# Fitting a nanobody to an acidic helix and an open strand edge

How does a binder grip a surface covered in charges? Each charged group it buries gives up water and needs a new partner. The site on this bacterial DUF503 family protein includes a helix carrying both carboxylates and arginines, and beside it a β-strand that mixes acidic and hydrophobic side chains and offers its backbone for hydrogen bonding.

The target: MVFSLGRIALYLREKPPSLKEKRRVVKSLKDRIRARFNVSISEVDNQDLRHRATLGIALVCSDRKQAQTISDRIVEFIREAKKVEIIEHDFIIENY

The starting nanobody: QVQLVESGGGVVQPGRSLRLSCAASGSTFNITDMGWYRQAPGKQRELVASIFLRSGYINYADSVKGRFTISRDNSKNTMYLQMNSLKPEDTAVYYCYAWKSSSSGGRTRRSTAYWGQGTQVTVSS

Here is the predicted structure of the unmutated complex.
């Protein structure tokens, strides 16, 4: 089996007025990703910052090409979102 | 460590075609994805097209699907954007980008985006 572990650092283009509002933006993005992709996803860093969020993403599948394709599609899905900008994205894809 | 140079912009009439080029030089070994953004006056830049080198995944913005084609020539480290059936709303500065990954020991990686200077495309009668 193959797994993909991803870390995506985000900047929120319009700084939310509060952490509550930031968390609402991040939750909306996570929910849209989970609705389209079969992945585990959480905010894993920068929880205390209104203008930053770091997402951790994990998935499993049967082959490396599929894992790479799904990971690339997730990056592009986030890149199309208007409220955020990707600062950094990195995925480790390994056989288990 | 990556330099990107766009070319091929210009002024054309509606319905005509242009081909943009993005020549990459320097340390191009670990480029993971490349593509084009555009920015019209007074607007935020928007993604136009992208290609992921490892998977071959290609994406287009809805506004350009069927009219624009992204391609790459590995022997020249050059990416192209063929723009057909151009419309006035395609008027913008077009920027190529490349995303490069690097390792910093173990499983942790850092990634960096590189941008070209931009090339103007103007579609008017």
């Amino acid at each position: 089996m193959v797994f993909s572990l991803g870390r995506i650092a985000l900047y929120l283009r319009e700084k939310p007025p509060s952490l509550k509002e930031k968390r609402r933006v991040v939750k909306s993005l996570k929910d849209r990703i989970r609705a389209r992709f079969n992945v585990s996803i959480s905010e894993v860093d920068n929880q205390d910052l209104r203008h930053r969020a770091t997402l951790g993403i994990a998935l499993v599948c049967s082959d490396r090409k599929q894992a790479q394709t799904i990971s690339d599609r997730i990056v592009e899905f986030i890149r199309e979102a208007k409220k955020v900008e990707i600062i950094e994205h990195d995925f480790i894809i390994e056989n288990y | 460590q990556v330099q990107l140079v766009e070319s091929g912009g210009g002024v054309v009439q509606p319905g005509r075609s242009l081909r943009l080029s993005c020549a990459a030089s320097g340390s191009t070994f670990n480029i993971t994805d490349m593509g084009w953004y555009r920015q019209a006056p007074g607007k935020q830049r928007e993604l136009v097209a992208s290609i992921f080198l490892r998977s071959g995944y290609i994406n287009y913005a809805d506004s350009v699907k069927g009219r624009f084609t992204i391609s790459r020539d590995n022997s020249k480290n050059t990416m192209y954007l063929q723009m057909n059936s151009l419309k006035p709303e395609d008027t913008a500065v077009y920027y190529c980008y490349a995303w490069k990954s690097s390792s910093s020991g173990g499983r942790t990686r850092r990634s960096t985006a590189y941008w070209g200077q931009g090339t103007q495309v103007t579609v008017s009668s």

All structures and outcomes here come from computation, with no experiment behind them. Numbering runs sequentially along each chain and follows no antibody scheme.

At the start, the nanobody's CDR2 loop lies on the helix around target Asp72 and Glu76, while CDR3 meets the strand from Ile86 to Asp90. Binder Asp33, Tyr37, Leu47 and Tyr97 surround target Arg79. Each mutant is built on the best design so far and compared with it.

## The strand edge and the neighbouring helix

The F52V+W99F+R109N+A113G mutant is predicted to be a much stronger binder than the starting design. Asn109 gives up arginine's salt bridge to target Asp90 but pairs backbone to backbone with target Phe91. Gly113 pairs likewise with target Ile87, where alanine had no lasting contact. Phe99 keeps most of tryptophan's packing, exchanging target Glu88 for Arg79, and the smaller Val52 touches only target Glu76. Better strand pairing may explain the gain, though no single mutation can be credited. All four are carried forward.

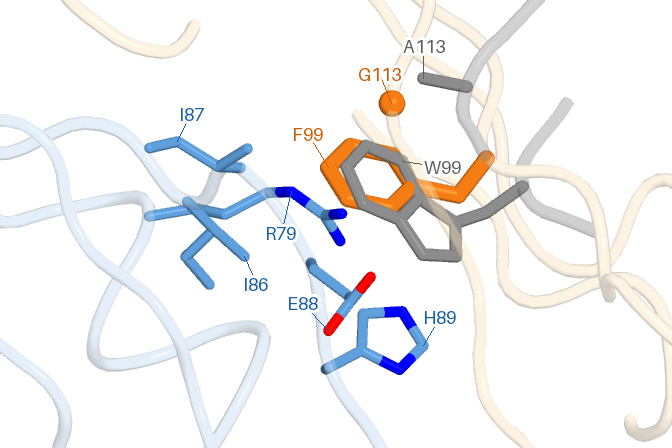
W99F and A113G beside target Arg79 and Ile86 to His89, with old side chains gray, new ones orange and target residues blue. In every panel, a dashed line is a polar contact in that particular model; a bond that most other predictions lack is treated as absent in the text.

The predicted outcome for S50Y+Y57H+N109Q+S111D is a large loss. The mutant has no reliable placement, so only the old contacts offer clues. Ser50 hydrogen-bonds to target Glu76, where tyrosine may not fit, and an aspartate replacing Ser111 would bring negative charge near target Glu88 and Asp90.

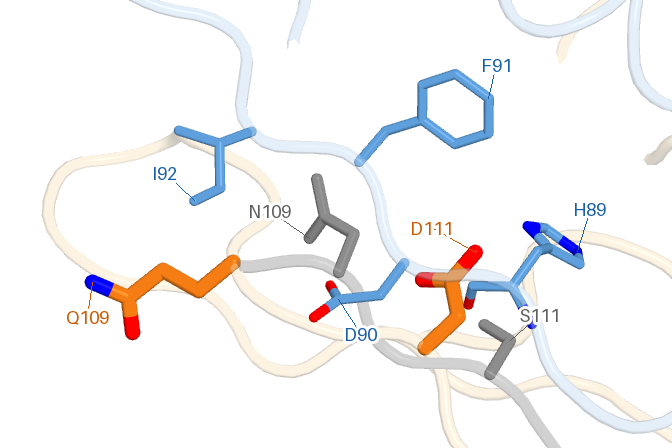
S111D and N109Q with target His89, Asp90, Phe91 and Ile92.

Once R54K+Y97N+N109S+R110G is in the sequence, affinity is expected to be far lower. No trustworthy complex emerges. In the best design so far, Arg54 and Arg110 form salt bridges with target Asp72 and Glu88 respectively, and Tyr97 holds target Arg79. Lysine keeps its position's charge, but glycine has no side chain to offer.

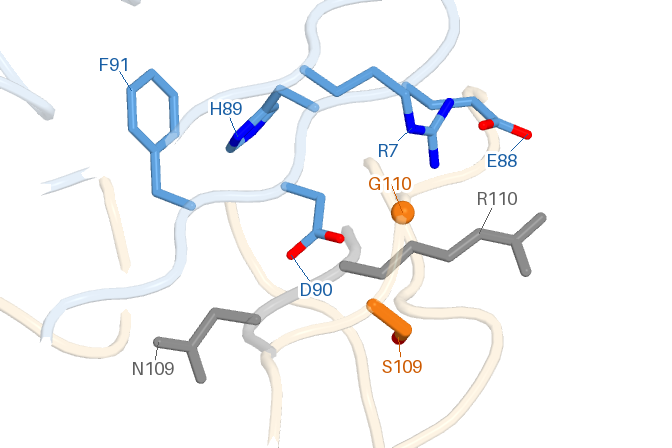
R110G and N109S with target Arg7 and Glu88 to Phe91.

The model estimates that R54L+F99K+R110Y+S111T greatly diminishes binding, and it leaves the bound geometry uncertain. Both of those salt-bridging arginines are gone. Lysine also puts a charge where Phe99 rests against target Arg79, Ile86, Ile87 and His89, probably a poor setting for a cation.

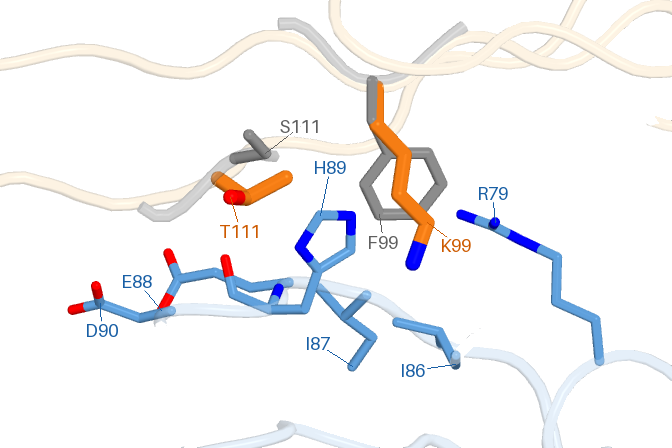
F99K and S111T laid onto the earlier design's pose, with target Arg79 and Ile86 to Asp90.

## Around the base of CDR3

Y97H+R110M is classed as strongly affinity-lowering in the prediction, and its contacts cannot be assigned. Tyr97 both lies against target Arg79 and hydrogen-bonds to it, which the shorter histidine may not manage. Methionine resembles binder Arg110 in its long, flexible chain but cannot form the salt bridge to target Glu88.

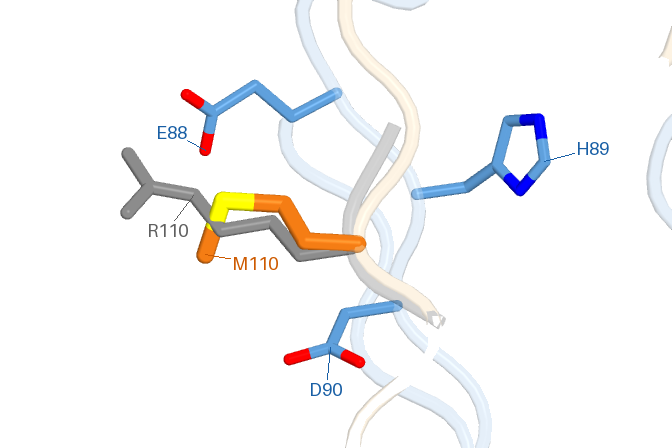
R110M with target Glu88, His89 and Asp90.

Y97N+R110Q is likely a major setback for predicted binding, again without a dependable structure. Both amides can hydrogen-bond, so polarity alone seems insufficient. The missing ingredient could be the ring against target Arg79, the charge beside target Glu88, or both.

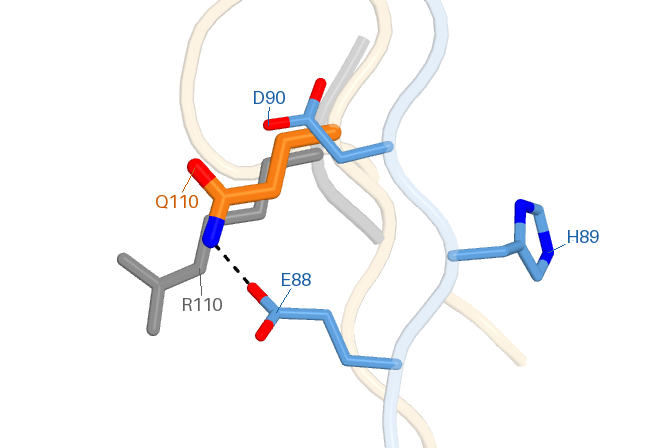
R110Q beside target Glu88, His89 and Asp90.

The S50A+G113Y mutant is modelled as a much weaker binder than the best design so far. Its position on the target is unresolved. Alanine lacks the hydroxyl that Ser50 offers target Glu76, and tyrosine adds bulk where Gly113 approaches the backbone of target Ile87. Either could be responsible.

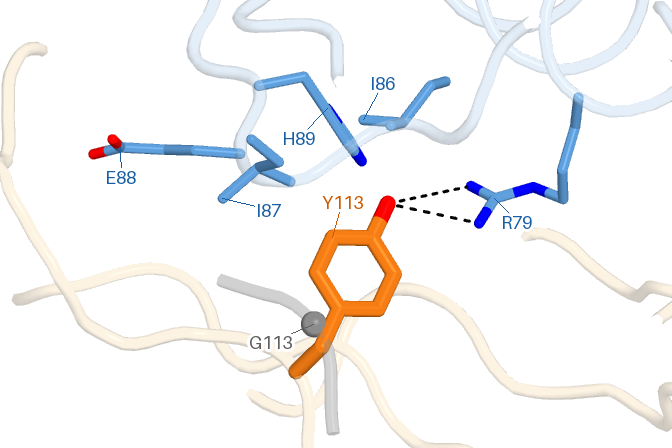
G113Y with target Arg79 and Ile86 to His89.

For T112K+G113S, the computed outcome is a large loss. Lys112 rests against target Glu88, which threonine only grazed, but forms no salt bridge. Ser113 loses glycine's backbone hydrogen bond to target Ile87, and binder Phe99 also slips off that residue. This end of the strand pairing appears to loosen, and new framework contacts with target Arg13 and Glu80 do not compensate.

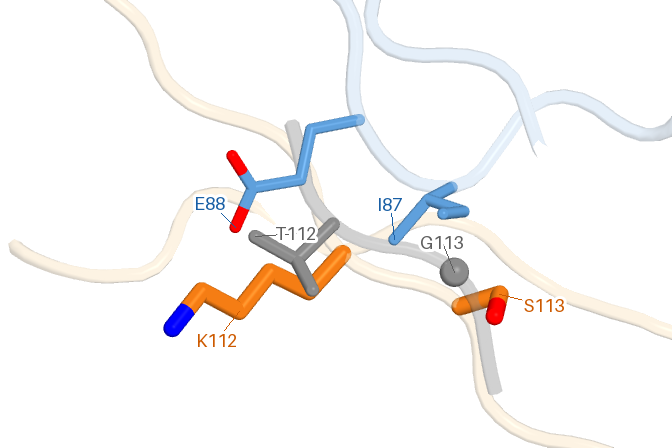
T112K and G113S with target Ile87 and Glu88.

With S50G+R54Q+S55P+F99I in place, predicted affinity is far lower. There is no credible complex to inspect. CDR2 loses the hydroxyl that meets target Glu76 and the charge that meets target Asp72, while proline restricts its backbone. Branched Ile99 may also fit the strand less well than a flat ring.

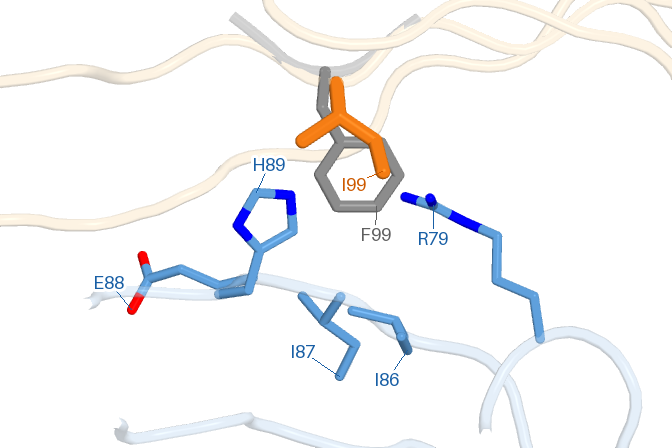
F99I laid onto the earlier design's pose, with target Arg79 and Ile86 to His89.

## CDR2 on the helix, CDR3 along the strand

The model estimates that V52N+T108S boosts binding. Valine simply leaned on target Glu76, whereas Asn52 hydrogen-bonds to it and also reaches target Asp72. Nearby, binder Ser55 settles against target Gln68, Thr69 and Asp72. Ser108 trades threonine's packing on target Ile92 for a hydrogen bond to Asp90. Small donors plausibly suit these carboxylates, although the two effects cannot be separated and Gly113 loses its backbone bond to target Ile87. Both mutations are carried forward.

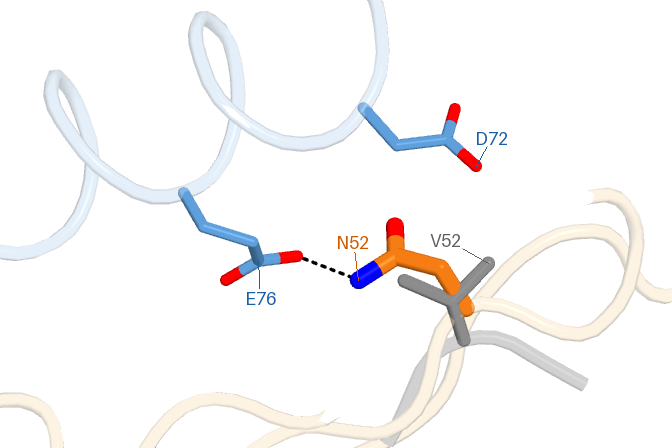
V52N with target Asp72 and Glu76.

F99Y+N109G is predicted to be affinity-lowering. Tyr99 gains a hydrogen bond to the backbone of target Ile86 but stops packing on Ile87. Gly109 only skims the strand, losing asparagine's bonds to target Asp90 and Phe91, and binder Ser108 lets go of Asp90 too. A more flexible loop may cost more than the new hydroxyl returns.

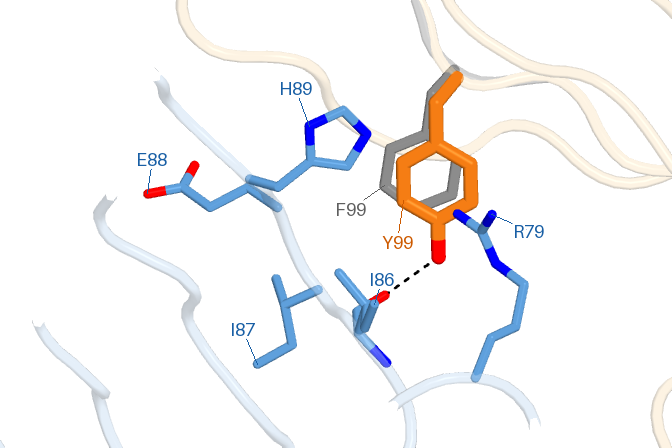
F99Y with target Arg79 and Ile86 to His89.

The modelled outcome for S55L+R110N is a heavy loss, with no clear binding geometry. Ser55 sits close against the helix and hydrogen-bonds to target Asp72, a role for which leucine seems too large and nonpolar. Asn110 also gives up the charge that pairs with target Glu88.

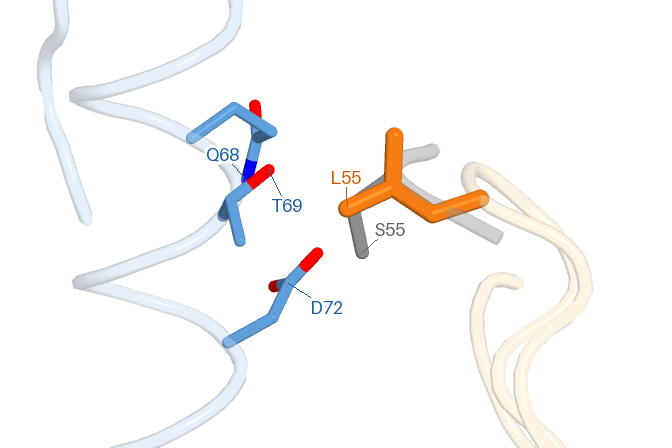
S55L with target Gln68, Thr69 and Asp72.

## The charged middle of the helix and the flanking loops

Once D33R+R110N is introduced, affinity is expected to fall sharply. The mutant cannot be placed with confidence. Asp33, in CDR1, lies near the like charge of target Glu76, but it also forms a salt bridge with target Arg79 and a hydrogen bond with His89. Arginine could relieve that repulsion only to create another with Arg79. Losing binder Arg110 may contribute as well.

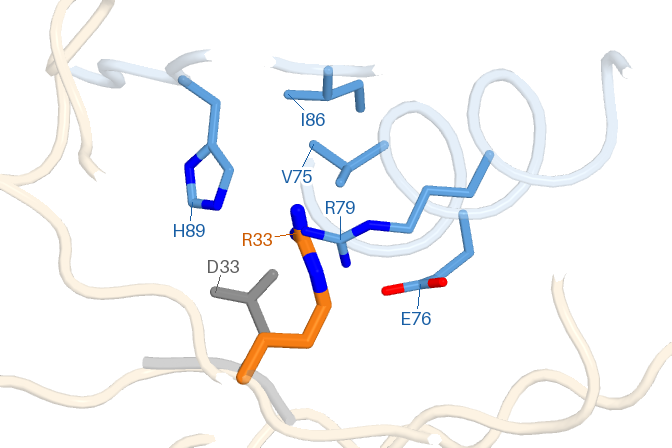
D33R laid onto the earlier design's pose, with target Glu76, Arg79 and His89.

By the model's estimate, N52F+S108L greatly diminishes binding. Phe52 covers target Asp72, Val75 and Glu76 as it did at the start, but asparagine's hydrogen bond to Glu76 disappears and binder Ser55 loses part of its hold on Asp72. Leu108 lies on target Ile92 instead of bonding to Asp90. Hydrophobic contact seems a poor exchange for this pair of polar partners.

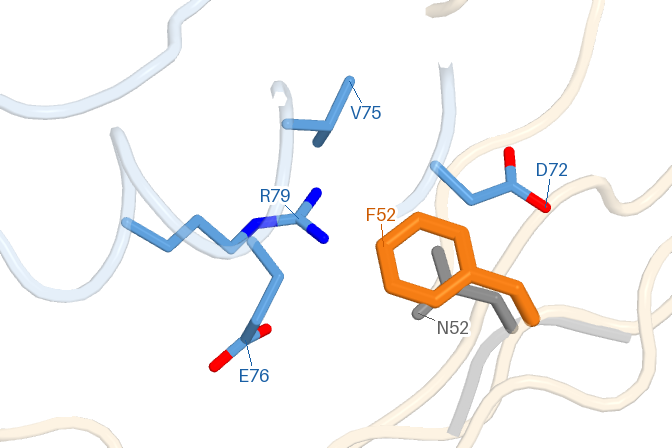
N52F with target Asp72, Val75, Glu76 and Arg79.

D33E+S50V+N52K+Y97V is computed to be strongly affinity-lowering, and no reliable arrangement is found. Glu33 keeps its charge and Lys52 could in principle complement the acidic helix, but both are longer than the residues they replace. The valines remove hydroxyls that meet target Glu76 and Arg79.

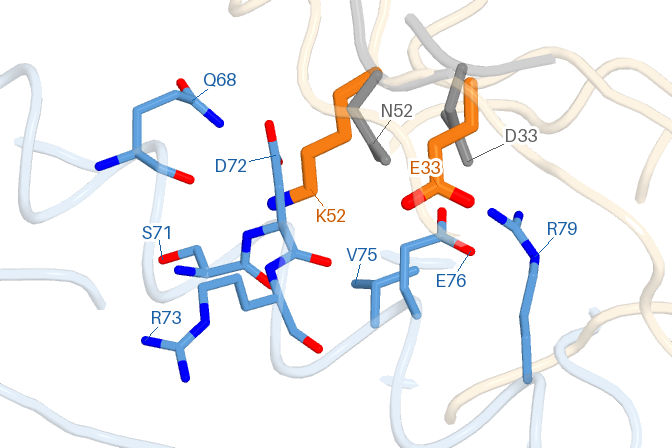
N52K and D33E laid onto the earlier design's pose, with target helix residues including Asp72, Glu76 and Arg79.

D33V+N52F+F99Y+R110G is likely a severe setback for predicted binding. Its own contacts are uncertain, but it removes the binder's salt-bridge partners for target Arg79 and Glu88, along with the amide that meets target Glu76. Any of these losses could matter.

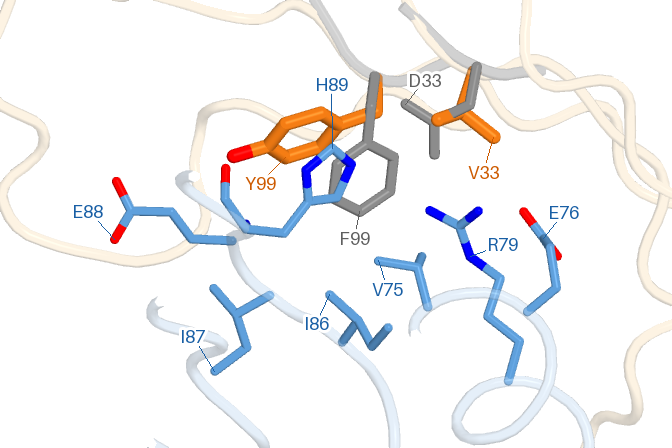
F99Y and D33V laid onto the earlier design's pose, with target Glu76, Arg79 and Ile86 to His89.

The R54N+Y97L+S108I+R110S mutant is predicted to bind far more weakly than the best design so far, with no settled position on the target. By now Arg54 only rests on target Gln68. The other mutations remove side chains that bond to target Arg79, Asp90 and Glu88, which may be the greater cost.

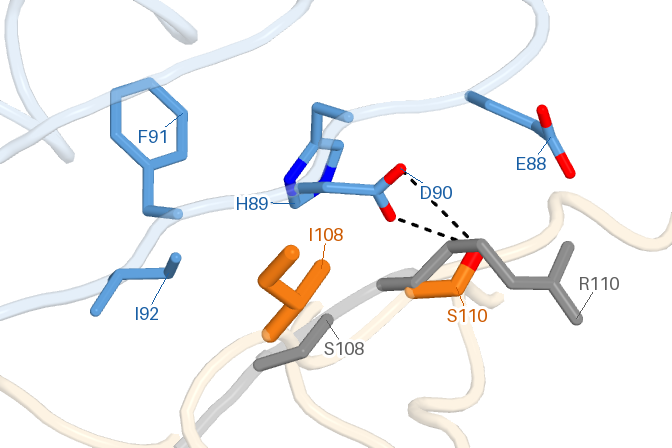
R110S and S108I with target Glu88 to Ile92.

## The whole interface

The best design overall carries F52N+W99F+T108S+R109N+A113G. It is predicted to bind far better than the starting nanobody, and its interface is modelled with confidence.

Its sequence: QVQLVESGGGVVQPGRSLRLSCAASGSTFNITDMGWYRQAPGKQRELVASINLRSGYINYADSVKGRFTISRDNSKNTMYLQMNSLKPEDTAVYYCYAFKSSSSGGRSNRSTGYWGQGTQVTVSS

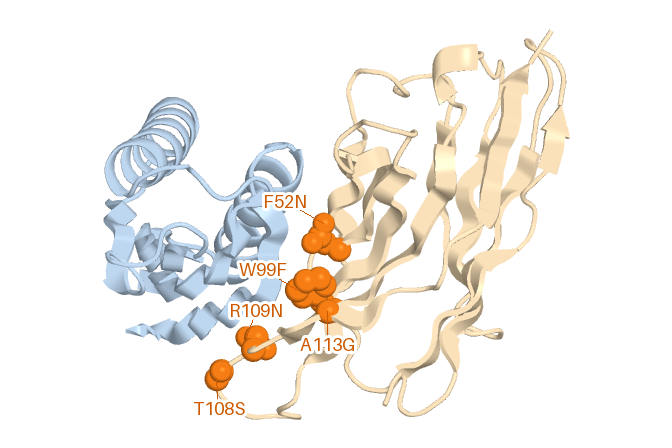
The final complex, with the target pale blue, the binder pale orange and side chains that differ from the start as orange spheres.

On the helix, the predictions favor small, neutral hydrogen-bond donors: binder Ser50 and Asn52 for target Glu76, and Ser55 for target Asp72. Target Arg79 is met by a carboxylate at binder position 33, a tyrosine at 97, and packing from Tyr37, Leu47 and Phe99.

Along the strand, they favor a CDR3 that pairs with the target's backbone, through binder Asn109 and Ser111, and keeps glycine at 113. Binder Phe99 covers target Ile86 and Ile87, Ser108 bonds to target Asp90, and Arg110 and Arg107 pair with target Glu88 and Glu94. Every mutant that replaces binder Ser50, Tyr97 or Arg110 fares far worse, though none changes these residues alone.

The predictions argue against bulky replacements for the small polar residues, positive charge next to target Arg79, negative charge beside the acidic strand, and changes that loosen CDR3 from that strand. Because the mutations always come in groups, this overall pattern is better supported than the verdict on any one position.